Student: The target is a bacterial Rrf2 family transcriptional regulator, and the binder is a 93-residue minibinder.

Target: MQVSKTLDYAVRSLSFMASSVDENITIKLVSEKQHIPHSYLAKIMRKLVQRGILSSSSGPDGGYFFKKDPKSISLKEVYEAIEGDLQLVDCMDGDQVCELFKTCNQRTIWDHLQLNTLDFLSKISVKDIATKKFILKLRGEHERGIKN

Starting design: MKERLEEILEILIRAFKKLKDPDLRRIVRQLIAVIRVLLEFDGEEEKEVGMRVMRVNLSEMRSIKGSLSKDDQERADYIISEIEELLREMEAQ

Structure prediction before any mutation:
Amino acid sequence: MQVSKTLDYAVRSLSFMASSVDENITIKLVSEKQHIPHSYLAKIMRKLVQRGILSSSSGPDGGYFFKKDPKSISLKEVYEAIEGDLQLVDCMDGDQVCELFKTCNQRTIWDHLQLNTLDFLSKISVKDIATKKFILKLRGEHERGIKN
Amino acid sequence: MKERLEEILEILIRAFKKLKDPDLRRIVRQLIAVIRVLLEFDGEEEKEVGMRVMRVNLSEMRSIKGSLSKDDQERADYIISEIEELLREMEAQ
């Protein structure tokens, strides 16, 4: 699994917007400040609107703004908006369950890794990335099980 | 609990084969993976992580429910009910 250029640009753009004092941000400003080719960024922004992360404003200088509080937008949501379903292996491709599903001993390892990856991505918000406050969440300040 | 998890896994796989909405299919595929982990591992860490991921998936399922076909809404409601009951049972342990 690798962070794609598209996902990197999406996270960069959302983090920049979440740090901005203005709610409505032009694609030109994001492209310039985040060093993302304008046409590529336009494609990313359209996908983020389609997936309900952003809304767009009309007009020739149209901009983008968050459709919901960036504190409630998880990195899992952003990943899935850009990359689609997170799958480490193709055991459930399309409409089918893999015929080796019952006999594939290693699948348990990948399922466990996928579970932990989904949990990790769901705990980090766009706001956390923008403020670098995700470190407390990653250090294990969860509700129980504070380590000695 | 193992018997309950096996029952839910069967319900999820059967539903997955009939679901049409791609977001609902993704959510249910993730639930299937969670249930498989819980069947193979009975540790507190896996239980806590599994419960958190299931709650996130239920929240996502509720958020898209209004856009689903009537058949997919009914299947989603059934799945939500079954997973909520599972979560209550897991919390009682």

How does the binder sit?

Tutor: Every structure and outcome here is computed, with no binder made or tested. The binder mainly uses its second and third helices. Its Val34, Val37, Val49 and Val53 gather around the target's Leu115. Nearby, its Asp23, Arg26, Arg29, Arg36, Arg52 and Glu60 form salt bridges with the target's Arg51, Glu80, Asp85, Asp111, Asp119 and Lys76, respectively.

Student: What happens with lysine in place of Arg36 and alanine in place of Val56 in the binder?

Tutor: The design ranks far worse. Arg36 pairs with the target's Asp111 and lies against its Phe101, while Val56 touches its Ser122. Lysine keeps the charge but lacks arginine's broad hydrogen-bonding tip, and alanine has less reach. Either could matter, but the variant has no reliable pose to inspect.

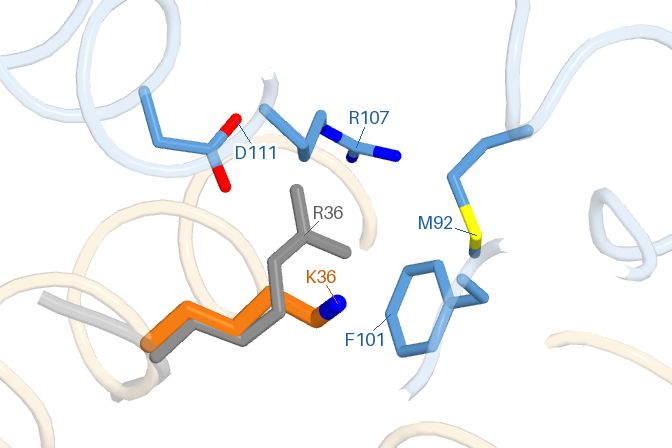
Lysine in place of Arg36, near target Phe101, Arg107 and Asp111, with the old side chain gray, the new one orange and target residues blue. In every panel, a dashed line is a polar contact in that particular model; only those that persist from model to model count as bonds in the text.

Student: And phenylalanine in place of Arg29, with tyrosine in place of Glu40?

Tutor: That pair is predicted to be very harmful, leaving the binder's placement uncertain. Phenylalanine cannot reproduce Arg29's salt bridge to the target's Asp85, and tyrosine may be too bulky where Glu40 meets the target's Thr108.

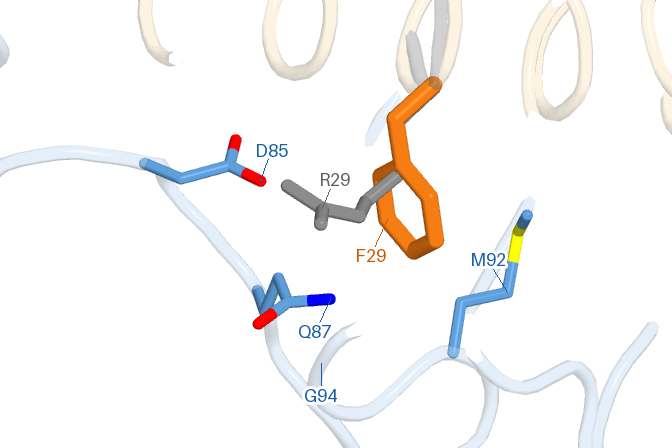
Phenylalanine in place of Arg29, laid onto the earlier pose near target Asp85, Gln87 and Met92.

Student: What about alanine in place of Arg26 and lysine in place of Glu40?

Tutor: This ranks worse, again without a dependable pose. Arg26 sits near the target's positive Arg51 and Lys76, but also bridges to its Glu80, which alanine cannot do. Lysine meanwhile reverses the charge beside the target's Thr108. The two effects cannot be separated.

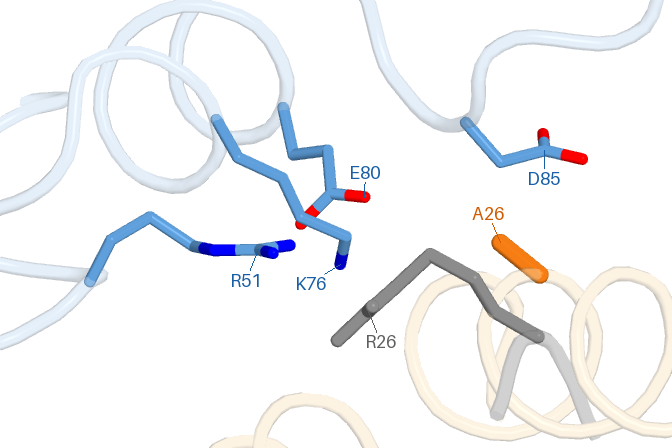
Alanine in place of Arg26, near target Arg51, Lys76, Glu80 and Asp85.

Student: How about valine in place of Ala33 and threonine in place of Val49?

Tutor: It ranks far better and becomes the current lead. On the second helix, Ala33 only grazes the target's Asp111 and Gln114, whereas valine rests against both, plausibly filling spare room. On the third, threonine keeps valine's contacts with the target's Leu115 and Asp119 while adding a hydroxyl beside that acid. Neither substitution earns the credit alone. The gain comes despite some lost contacts, including the hydrogen bond from the binder's Arg25 to the target's Gly94 backbone.

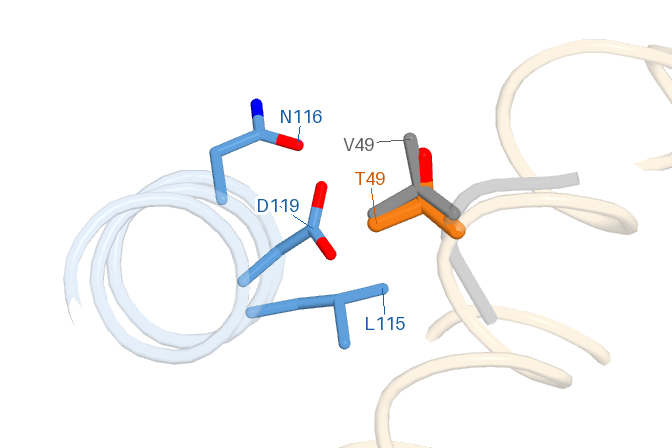
Threonine in place of Val49, near target Leu115, Asn116 and Asp119.

Student: Building on that, valine in place of Ile35 and methionine in place of Ile83?

Tutor: These are predicted to be harmless, with no gain, so the current lead stays. Neither position, on the second and fourth helices, holds a contact with the target before or after.

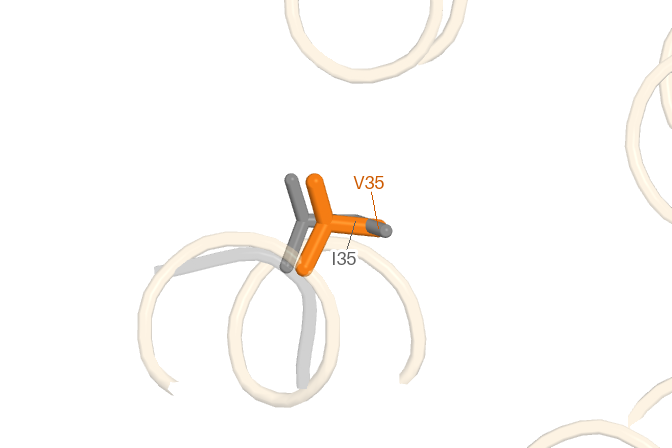
Valine in place of Ile35, with no target residue close enough to draw.

Student: Valine in place of Ile8, and isoleucine in place of Leu39?

Tutor: The ranking is essentially unchanged. Both exchange similar hydrophobic side chains, on the first and second helices, and none of them steadily touches the target.

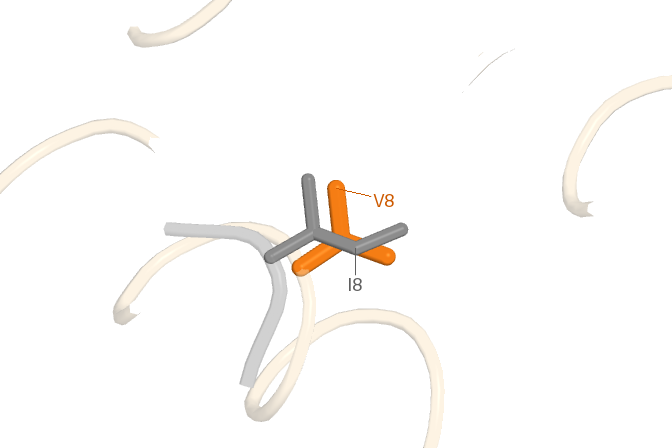
Valine in place of Ile8, with no target residue nearby.

Student: What of lysine in place of Leu5 and alanine in place of Leu19?

Tutor: This design also ranks level with the current lead. The chemistry changes more, adding charge to the first helix and trimming a loop residue, but neither site engages the target in either form.

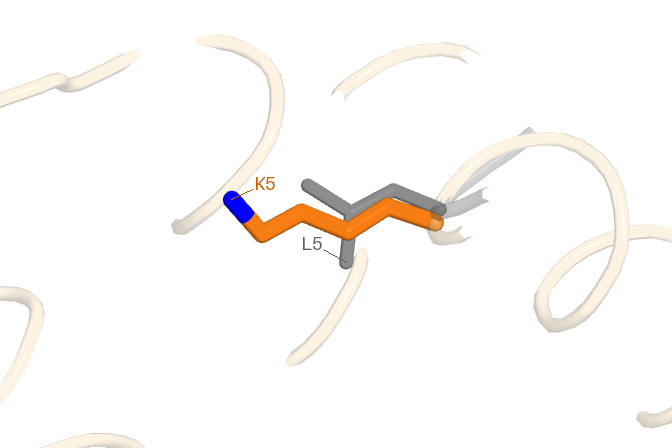
Lysine in place of Leu5, with no target residue in range.

Student: Suppose we have isoleucine in place of Val56 and tyrosine in place of Glu60?

Tutor: The design ranks far worse. On the third helix, Glu60's salt bridge to the target's Lys76 disappears, and neutral tyrosine merely brushes the target's Arg51. Isoleucine, though larger than valine, makes less contact with the target's Ser122. The binder's Gln30 also loses a hydrogen bond that it makes to the target's Asp85 in the current lead.

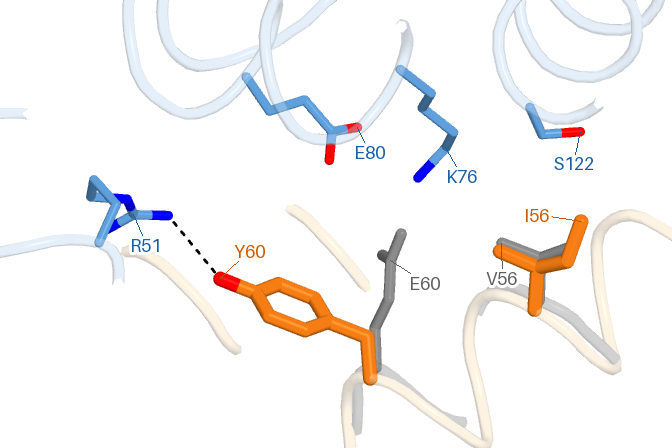
Tyrosine in place of Glu60 and isoleucine in place of Val56, near target Arg51, Lys76, Glu80 and Ser122.

Student: And isoleucine in place of both Thr49 and Val56?

Tutor: That is predicted to be harmful. Ile49 still meets the target's Leu115 and Asp119, but Ile56 again only skims its Ser122. The binder's Val53 loses the target's Leu118, and Gln30 loses its bond to the target's Asp85. Extra bulk may keep the third helix from settling.

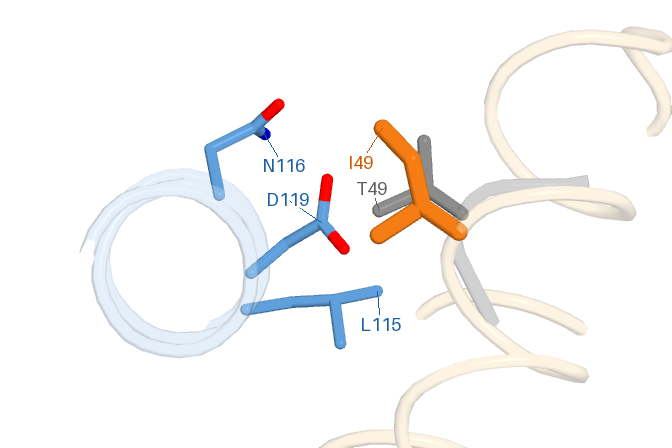
Isoleucine in place of Thr49, near target Leu115, Asn116 and Asp119.

Student: How does tyrosine in place of Glu46 fare with phenylalanine in place of Thr49?

Tutor: It ranks far worse, and no trustworthy pose emerges. Glu46 hydrogen-bonds to the target's His112, and Thr49 nestles against its Leu115 and Asp119. Aromatic rings could disrupt that bond and crowd the third helix.

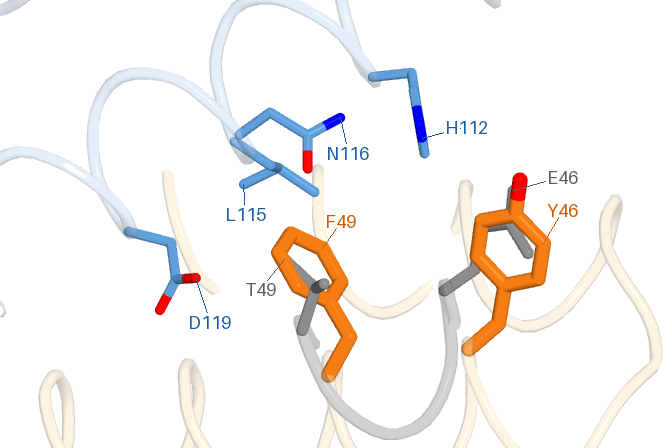
Phenylalanine in place of Thr49 and tyrosine in place of Glu46, near target His112, Leu115, Asn116 and Asp119.

Student: What about isoleucine in place of Val34 and asparagine in place of Thr49?

Tutor: The pair is predicted to be harmful. Ile34, like valine in the current lead, hardly reaches the target's Leu115. Asn49 keeps the target's Asp119 but loses that leucine, perhaps because an amide suits a hydrophobic neighbor poorly. The binder's Val56 also leaves the target's Ser122, and Gln30 again drops its bond to the target's Asp85.

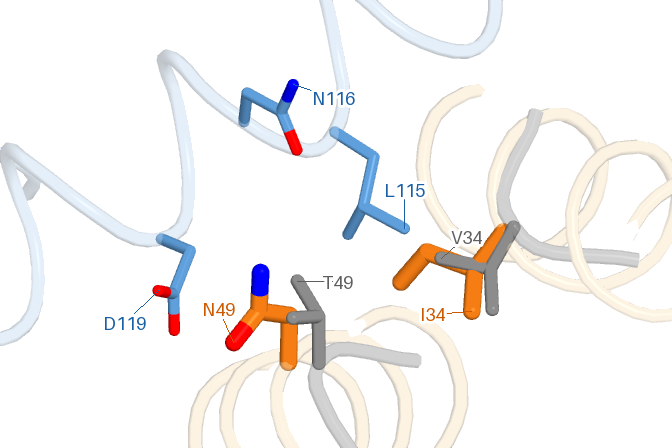
Asparagine in place of Thr49 and isoleucine in place of Val34, near target Leu115, Asn116 and Asp119.

Student: Leucine in place of both Phe16 and Asn57?

Tutor: This ranks better and takes over as the current lead. The contacts do not explain why. On the first helix, Leu16 gives up phenylalanine's contact with the target's Met92. On the third, Leu57 only grazes the target's Lys76, to which asparagine hydrogen-bonds. Leucine favors helices more than asparagine does, so the benefit might lie within the binder.

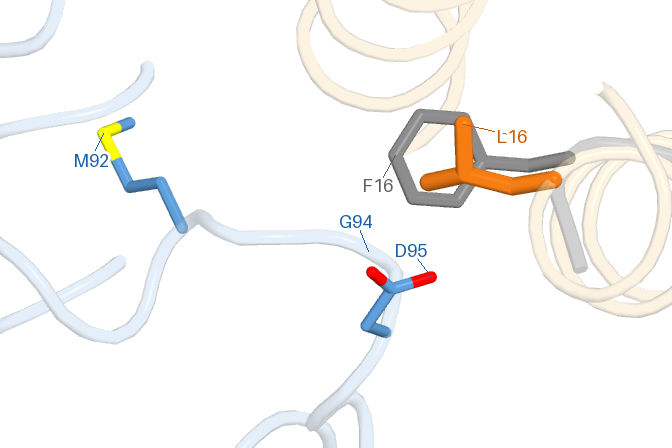
Leucine in place of Phe16, near target Met92, Gly94 and Asp95.

Student: From there, alanine in place of both Thr49 and Ser63?

Tutor: Together they are predicted to be harmless, and the current lead stands. Ala49 still touches the target's Leu115 and Asp119, while position 63 has no lasting target contact either way. Threonine's hydroxyl therefore seems dispensable.

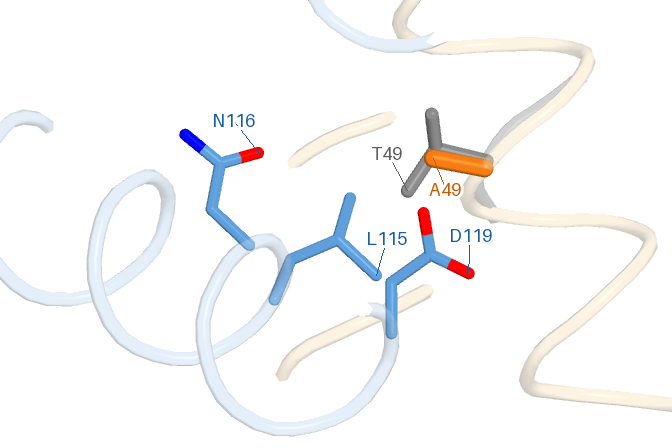
Alanine in place of Thr49, near target Leu115, Asn116 and Asp119.

Student: And asparagine in place of Arg29, with glutamate in place of Gln30?

Tutor: These are predicted to be very harmful, and the pose becomes uncertain. Asparagine removes the charge that pairs with the target's Asp85. Gln30 hydrogen-bonds to the target's Lys76, Glu80 and Asp85, whereas charged glutamate cannot donate to those acids and would probably repel them.

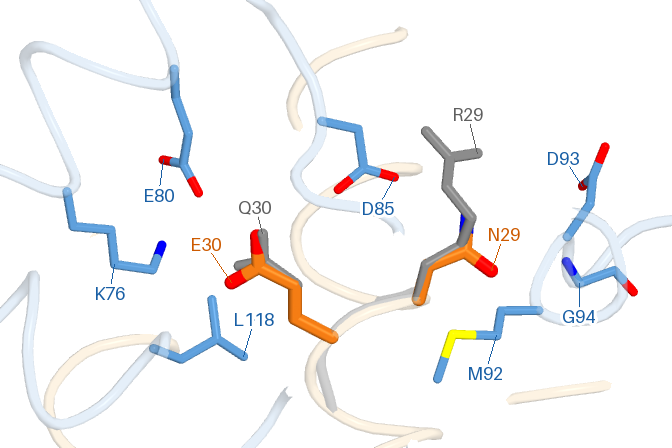
Glutamate in place of Gln30 and asparagine in place of Arg29, laid onto the earlier pose near target Lys76, Glu80 and Asp85.

Student: What about valine in place of Ile8 with methionine in place of Ile83?

Tutor: The ranking barely moves, so neither is kept. As before, both positions stay hydrophobic and out of steady contact with the target.

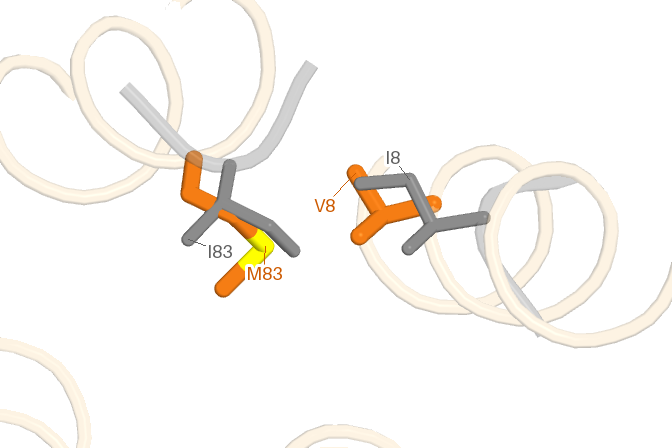
Valine in place of Ile8 and methionine in place of Ile83, with no target residue close enough to draw.

Student: Which design is best overall?

Tutor: The one carrying Leu16, Val33, Thr49 and Leu57. It ranks far better than the start, with a confidently predicted interface.

Final design: MKERLEEILEILIRALKKLKDPDLRRIVRQLIVVIRVLLEFDGEEEKETGMRVMRVLLSEMRSIKGSLSKDDQERADYIISEIEELLREMEAQ

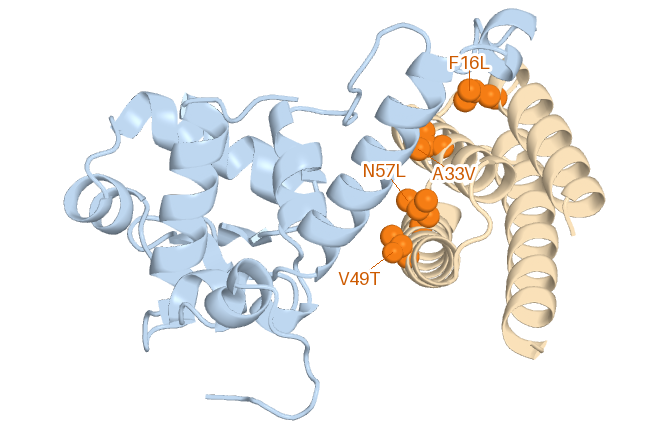
The whole final complex, with the target pale blue, the binder pale orange and side chains that differ from the start as orange spheres.

Student: So what does this target want?

Tutor: The predictions favor compact side chains along the target helix running from Asp111 to Ser122: valines at binder positions 33, 34, 37, 53 and 56, and threonine or alanine at 49. Around them, they favor keeping the binder's Arg26, Arg29 and Arg36 opposite the target's Glu80, Asp85 and Asp111. They also favor the binder's Glu46 at the target's His112, Glu60 at its Lys76, and neutral Gln30 among its mixed charges.

Since the substitutions come in pairs, individual roles remain inferences. Still, the predictions argue against removing those charge pairs, placing an acid at 30, or adding bulk at 49 and 56. Changes away from the interface offer little.